# Swapping side chains on a minibinder for dihydrofolate reductase

A tyrosine in a loop of bacterial dihydrofolate reductase offers a binder a broad aromatic ring to rest against. This enzyme is the target of a 65-residue helical minibinder. All structures and binding outcomes here are computed, not measured.

Target: MVISLIAAMASNRVIGNRGYMPWKIPTELRRFRRITMGHTVVMGRKTYESIGHALPGRTNIVLTSKVDYRAPGCIIARDLPSAIKICPEDENEMFVCGGGKLYKEALSIADRIYLSVIHRAVEGDVFFPEIPSKKFQEIRSEDYEDILPYTLSIYERVT

Starting binder: DEQDEKDEEVFIFLLKEPFGVDDPSVIELMKEVFRNKVKHLKVEGIKHSSAQLIQEVMNIALIFL

In silico complex, binder last:
Amino acid sequence: MVISLIAAMASNRVIGNRGYMPWKIPTELRRFRRITMGHTVVMGRKTYESIGHALPGRTNIVLTSKVDYRAPGCIIARDLPSAIKICPEDENEMFVCGGGKLYKEALSIADRIYLSVIHRAVEGDVFFPEIPSKKFQEIRSEDYEDILPYTLSIYERVT
Amino acid sequence: DEQDEKDEEVFIFLLKEPFGVDDPSVIELMKEVFRNKVKHLKVEGIKHSSAQLIQEVMNIALIFL
């Protein structure tokens, strides 16, 4: 099973500002949906609460240590190793979807990173972690135009 | 509260007209998503404009639909 991170960030690595996504890029959001549809998505509790609902058409796992936490339509797991164990048996690619703390934790075990970089610096308080350049190689890079220009990069673990 | 109802009406209009969403069950899902977002912002004490709220829920719609 491939373990992937999927994220969108500003050019200064911002992924959130006070509970908001600071940009709207329809084609990037549609690509997130297309890439993740039919797969397992793993997210932290605060990211789940920010969205407010399970993502339709995907197996949703919410990470929390809170006792008796309920998220309708989601599976609750205590940690990332537990989430990996409870993936559907036929799952071939699991997506870690944030937030920032979970991205940082998941980098140590990830096989692939789907990263959209919006060509604008924005104010924010949540950041995507630095990708270790000795552990990951960019295998694909594609430029797109929308309301804002952005680049999709795909990284794969080399070691 | 009254402003939240107006903002929901604008959001639903935007789903129906530019996005072409006409399935009643999808509309009800997106109303629930809108209301959950309003609740989340209030619980977290996050201030918002109508435009910010509507954009956030439209972003979620793009991930959902």

Every swap is made in the binder. Each variant is compared with the current lead, initially the starting binder.

## 1. H40F

Q: Binder His40 lies against target Glu49 and Ser50, hydrogen-bonding to the Glu49 backbone. Does H40F reduce predicted affinity?

A: Yes, sharply, and the lead stands. No reliable pose emerges, possibly because phenylalanine cannot supply that hydrogen bond, which may matter in this background.

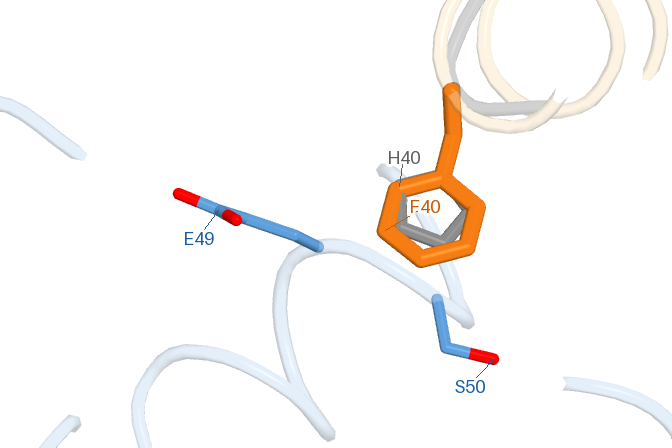
H40F overlaid on the earlier pose, with the old side chain gray, the new one orange, and target Glu49 and Ser50 blue. Each close-up shows one of several predicted models, with close polar atoms joined by dashes; some don't hold up in repeat predictions, and the text doesn't count them.

## 2. K37I

Q: Binder Lys37 hydrogen-bonds to the backbone and side chain of target Ser50. What is the verdict on K37I: tighter, looser or the same predicted binding?

A: Much looser, so the swap is dropped. The binder's placement becomes uncertain, plausibly because isoleucine's side chain cannot donate hydrogen bonds.

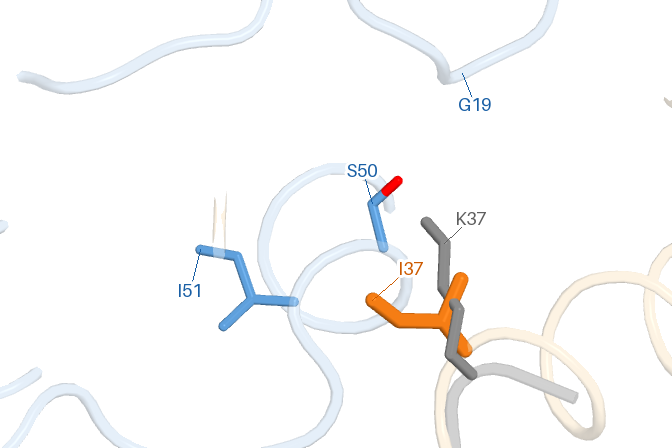
K37I beside target Gly19, Ser50 and Ile51.

## 3. L65M

Q: The binder's terminal Leu65 hydrogen-bonds through its backbone to target Arg33. Is L65M harmful or helpful to modelled binding?

A: Neither, apparently, and leucine stays. Methionine keeps the same bond, which probably depends little on the side chain.

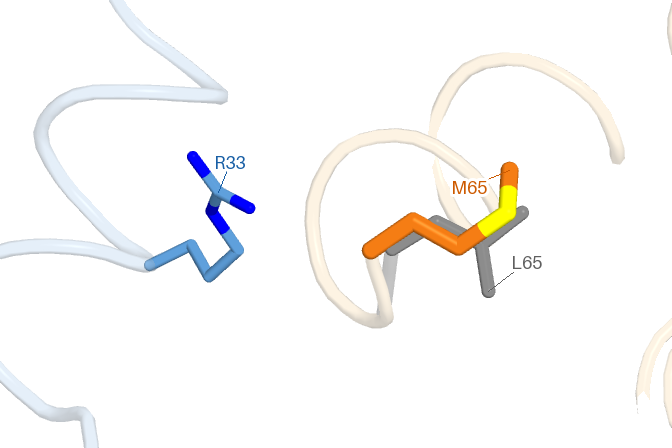
L65M beside target Arg33.

## 4. I46W and E56I

Q: Binder Ile46 and Glu56 both touch target Tyr20, and Glu56 hydrogen-bonds to the backbone of target Met21. How does predicted binding shift, if at all, with I46W and E56I?

A: It shifts far downward, and neither is kept. No dependable complex is predicted. Tryptophan's bulk or the loss of glutamate's polar group could be responsible.

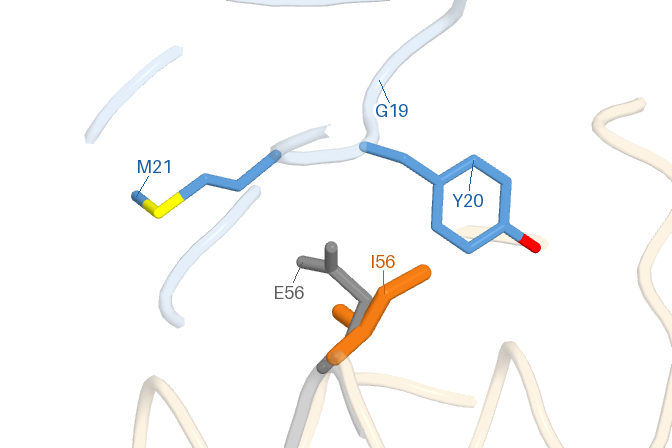
E56I overlaid on the earlier pose, near target Gly19, Tyr20 and Met21.

## 5. L29S

Q: Binder Leu29 rests against target His53. Does L29S reduce predicted affinity?

A: Yes, greatly, so it is discarded. The pose is unreliable, and serine is probably too small and polar to cover the histidine ring.

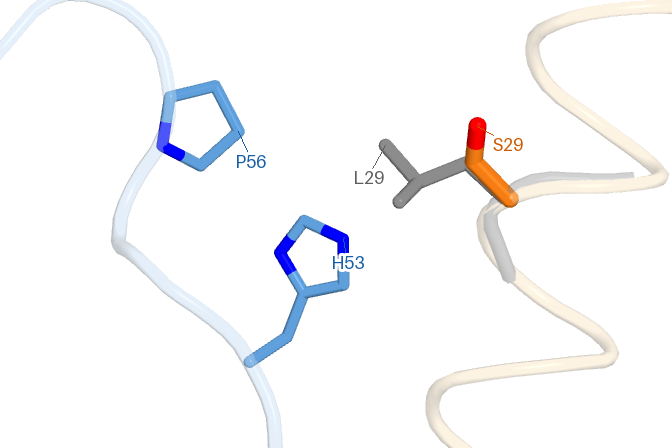
L29S overlaid on the earlier pose, near target His53 and Pro56.

## 6. L62M

Q: Binder Leu62 nestles among target Pro26, Leu29 and Arg30. Is modelled binding tighter, looser or the same with L62M?

A: Far looser, and leucine stays. The binder has no convincing placement. Since both residues are hydrophobic, leucine's branched shape may be what suits this helical patch.

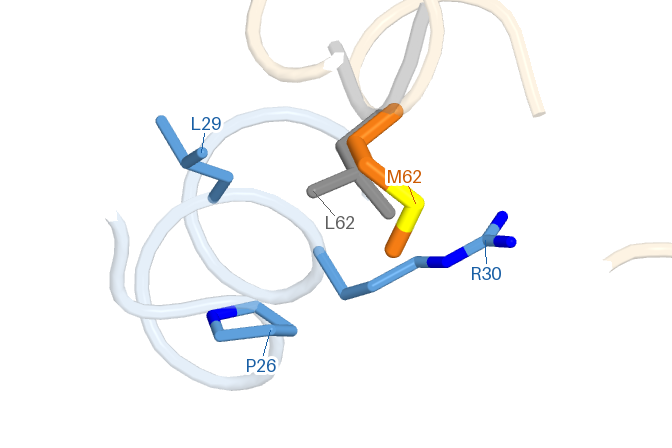
L62M overlaid on the earlier pose, near target Pro26, Leu29 and Arg30.

## 7. L29M and H48L

Q: Binder Leu29 touches target His53, and binder His48 touches target Tyr20. Is combining L29M with H48L harmful or helpful to predicted binding?

A: Helpful, apparently, and this becomes the current lead. Met29 reaches target Pro56 as well as His53, while Leu48 stays against the tyrosine. Better nonpolar packing may explain the gain, though neither swap is isolated.

Elsewhere, binder Glu56 gains a salt bridge with target Lys24, and binder Glu44 no longer sits near the like charge of target Glu49. Binder Lys37 loses its bond to the target Ser50 side chain, and binder Gln55 leaves target Lys24.

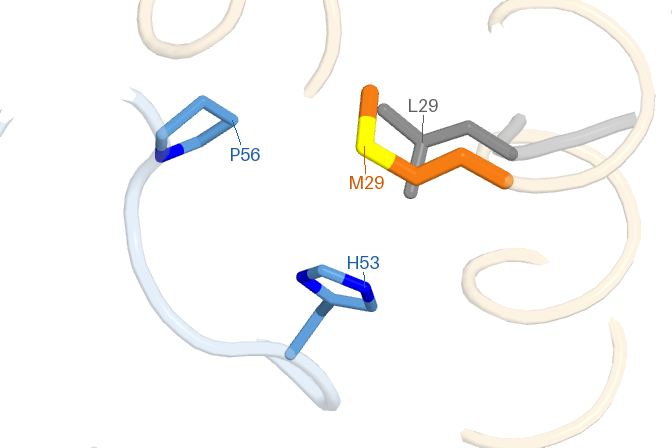
L29M beside target His53 and Pro56.

## 8. H40Y and I63W

Q: Binder His40 contacts target Glu49 and Ser50. Binder Ile63 touches target Leu29 and Phe32, and its backbone hydrogen-bonds to target Arg58. Can you tell how predicted binding shifts, if at all, with H40Y and I63W?

A: It shifts downward, and the lead holds. The old contacts persist, while Tyr40 adds target Gly19 and Trp63 adds target Ile51 and Leu55. The extra contacts do not explain the decline, though either larger ring might strain the fit.

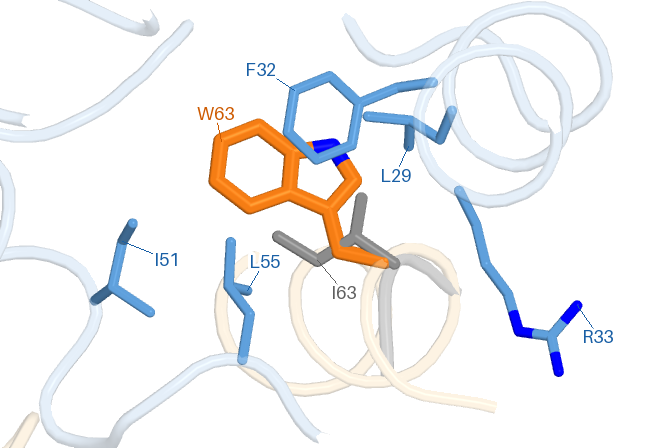
I63W among target Leu29, Phe32, Arg33, Ile51 and Leu55.

## 9. E32K and L48I

Q: Binder Glu32 only grazes target His53, while binder Leu48 leans on target Tyr20. Do E32K and L48I together reduce predicted affinity?

A: Yes, severely, and both are dropped. Without a trustworthy pose, the charge reversal and the altered branching beside the tyrosine both remain possible causes.

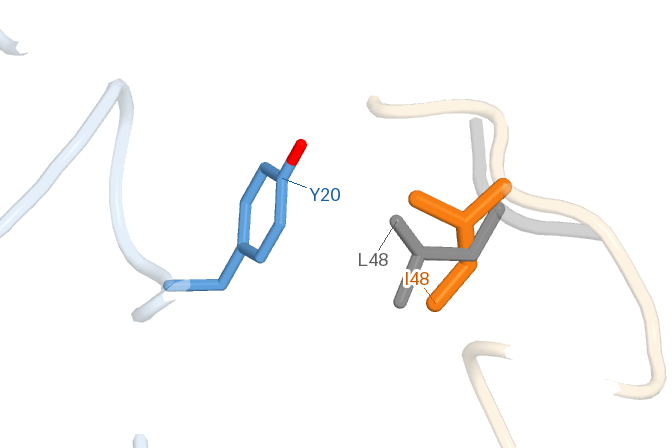
L48I overlaid on the earlier pose, near target Tyr20.

## 10. E56M

Q: Binder Glu56 touches target Tyr20 and forms a salt bridge with target Lys24. What is the verdict on E56M: tighter, looser or the same computed binding?

A: Much looser, so glutamate stays. The complex is poorly defined. Methionine could offer packing but no charge, suggesting that the carboxylate matters.

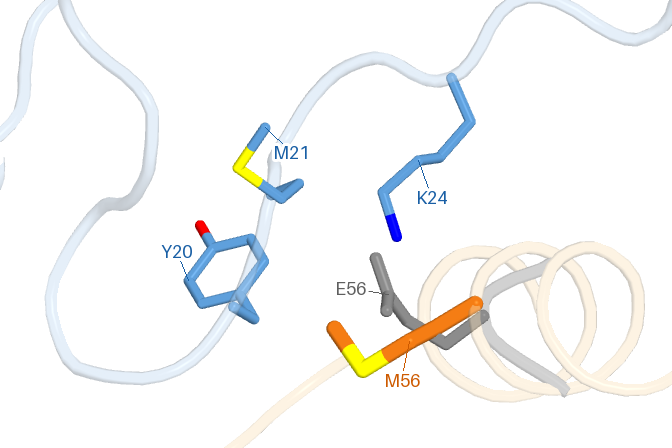
E56M overlaid on the earlier pose, near target Tyr20, Met21 and Lys24.

## 11. F64L

Q: Binder Phe64 contacts target Ile51, His53, Leu55 and Pro56. Is F64L harmful or helpful to predicted binding?

A: Helpful, apparently, and it joins the current lead. Leu64 touches only target Leu55 and Pro56, while the backbone of binder Leu62 gains a hydrogen bond to target Arg30. A smaller side chain may let the helix end settle more comfortably.

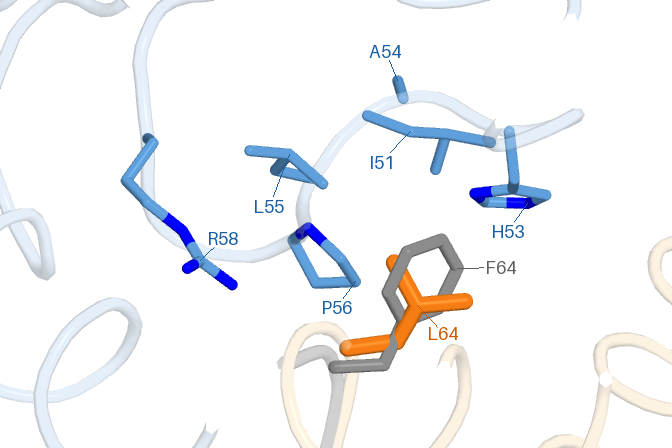
F64L among target Ile51, His53, Ala54, Leu55, Pro56 and Arg58.

## 12. H40F and N59K

Q: Binder His40 lies against target Glu49 and Ser50, and binder Asn59 against target Lys24 and Leu29. How does modelled binding shift, if at all, with H40F and N59K?

A: It shifts upward, and both enter the current lead. Each keeps its position's contacts, and Lys59 adds hydrogen bonds to the backbone of target Met21 and Trp23. Binder Lys37 regains its bond to target Ser50, binder Glu44 forms a salt bridge with target Lys46, and binder Ile46 meets target Arg18.

Lysine's reach plausibly helps, but the credit cannot be divided. H40F fares badly alone in variant 1. Here His40 already lacks its hydrogen bond, so replacing it may cost less.

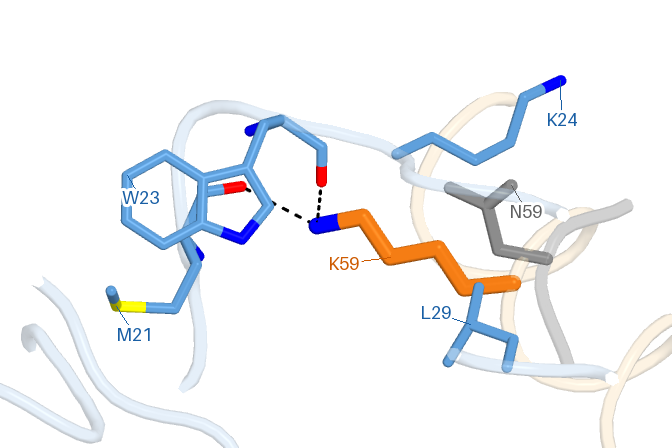
N59K beside target Met21, Trp23, Lys24 and Leu29.

## 13. L64F

Q: Binder Leu64 sits against target Leu55 and Pro56. Does L64F reduce predicted affinity?

A: Yes, steeply, and leucine stays. No firm pose is found. Earlier designs accommodate phenylalanine, so the present arrangement may leave less room for its ring.

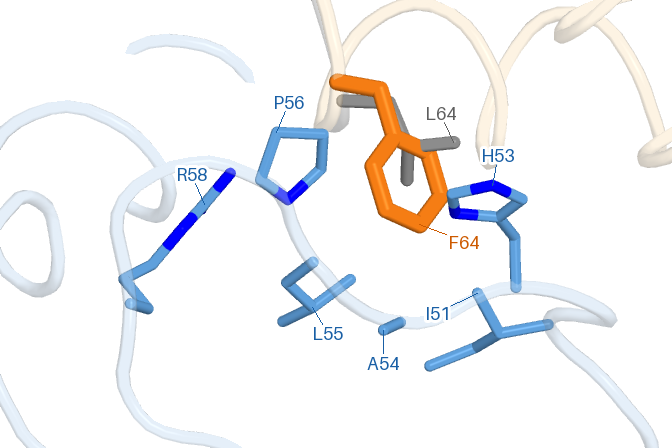
L64F overlaid on the earlier pose, near target Ile51, His53, Leu55 and Pro56.

## 14. E56Y

Q: In the current lead, binder Glu56 rests on target Tyr20. Is predicted binding tighter, looser or the same with E56Y?

A: Far looser, so it is set aside. The pose is again uncertain. Tyrosine may crowd the loop, but every replacement tried here removes the carboxylate, a likelier common cause even though this lead lacks that residue's salt bridge.

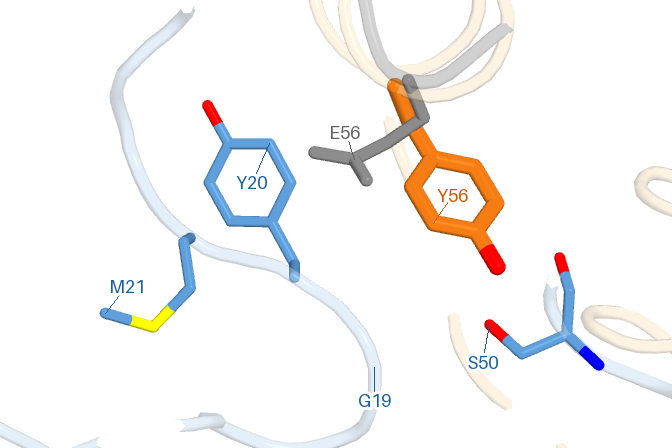
E56Y overlaid on the earlier pose, near target Gly19, Tyr20, Met21 and Ser50.

## 15. E32R and L62N

Q: Binder Glu32 brushes target His53. Binder Leu62 contacts target Lys24, Pro26, Leu29 and Arg30, with its backbone hydrogen-bonded to the arginine. Is combining E32R with L62N harmful or helpful to modelled binding?

A: Very harmful, apparently, and the lead stands. No credible placement results. Losing leucine's fit would agree with variant 6, but the charge reversal could also contribute.

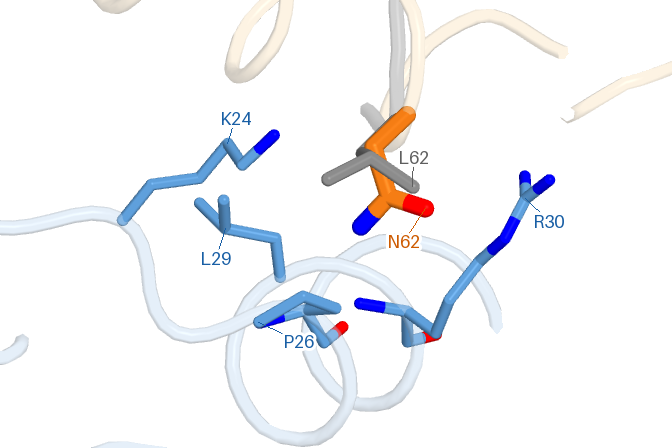
L62N overlaid on the earlier pose, near target Lys24, Pro26, Leu29 and Arg30.

## 16. V43K

Q: Binder Val43 has no consistent contact with the target. Can you tell how predicted binding shifts, if at all, with V43K?

A: It does not shift appreciably, and valine stays. Lys43 forms a salt bridge with target Glu49 but also approaches target Arg45, so attraction and repulsion may cancel.

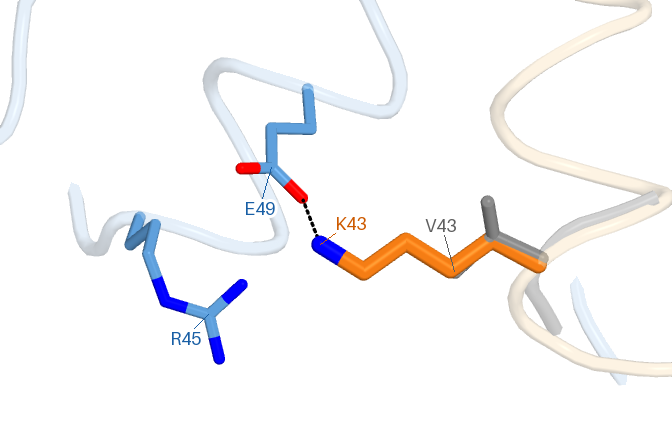
V43K beside target Arg45 and Glu49.

## 17. E44D

Q: Binder Glu44 forms a salt bridge with target Lys46. Does E44D reduce predicted affinity?

A: Yes, by a wide margin, and glutamate stays. The binding arrangement becomes doubtful. Aspartate keeps the charge but is one carbon shorter, perhaps too short to reach the lysine.

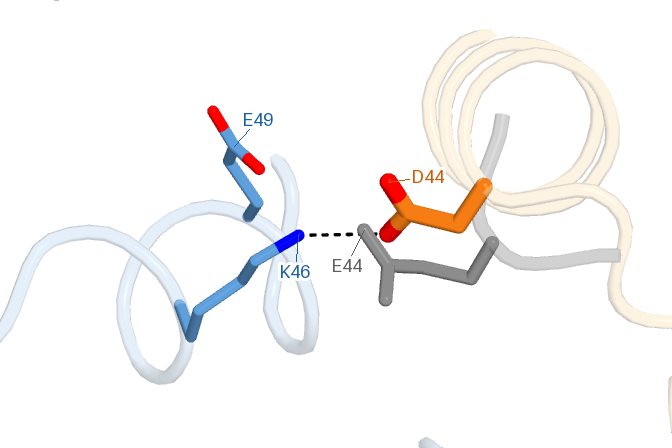
E44D beside target Lys46 and Glu49.

## 18. P18E

Q: Binder Pro18, in the first helix, makes no lasting target contact. What is the verdict on P18E: tighter, looser or the same predicted binding?

A: Tighter, and it becomes the current lead. Glu18 forms a salt bridge with target Lys24, which probably accounts for the gain. Removing proline may also steady the helix.

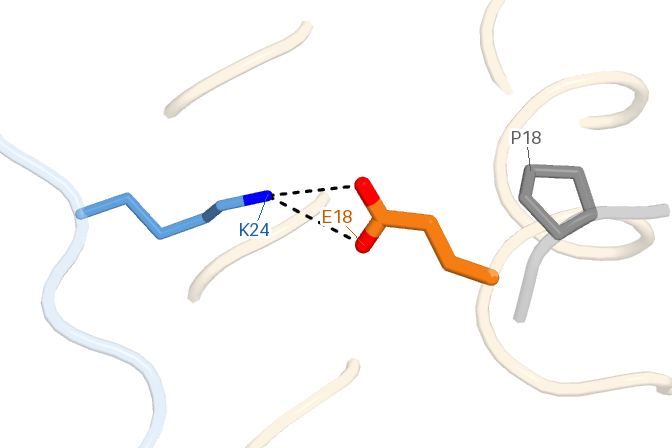
P18E beside target Lys24.

## What the predictions favor

Variant 18 is the best overall, with predicted binding far better than the starting binder's. It carries P18E, L29M, H40F, H48L, N59K and F64L.

Final binder: DEQDEKDEEVFIFLLKEEFGVDDPSVIEMMKEVFRNKVKFLKVEGIKLSSAQLIQEVMKIALILL

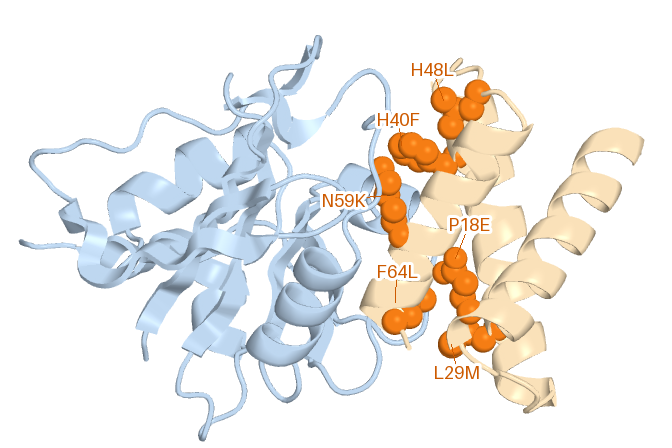
The final complex, with the target pale blue, the binder pale orange, and side chains that differ from the start as orange spheres.

Around target Tyr20 and its loop, the predictions favor a mix of packing and polar groups. Binder Leu48, Gln52 and Glu56 touch the ring, binder Lys59 reaches the loop's backbone, and binder Glu18 pairs with target Lys24.

On the binder's second helix, they favor a long nonpolar residue at 29 against target His53, a hydrogen-bond donor at 37 for target Ser50, and glutamate's full reach at 44 for target Lys46. Binder Met29, Phe40, Leu48 and Lys59 all arrive in paired swaps, so their individual value is uncertain.

Near the end of the binder's third helix, they favor branched aliphatic side chains: Leu62, Ile63 and Leu64 cover the patch around target Leu29, Phe32, Leu55 and Pro56.

The predictions argue against replacing binder Lys37, Glu56 or Leu62, shortening positions 29 or 44, or placing phenylalanine at 64. Paired swaps also cast doubt on tryptophan at 46 or 63 and positive charge at 32. A new charge appears most useful where it reaches an opposite charge without also meeting a like one.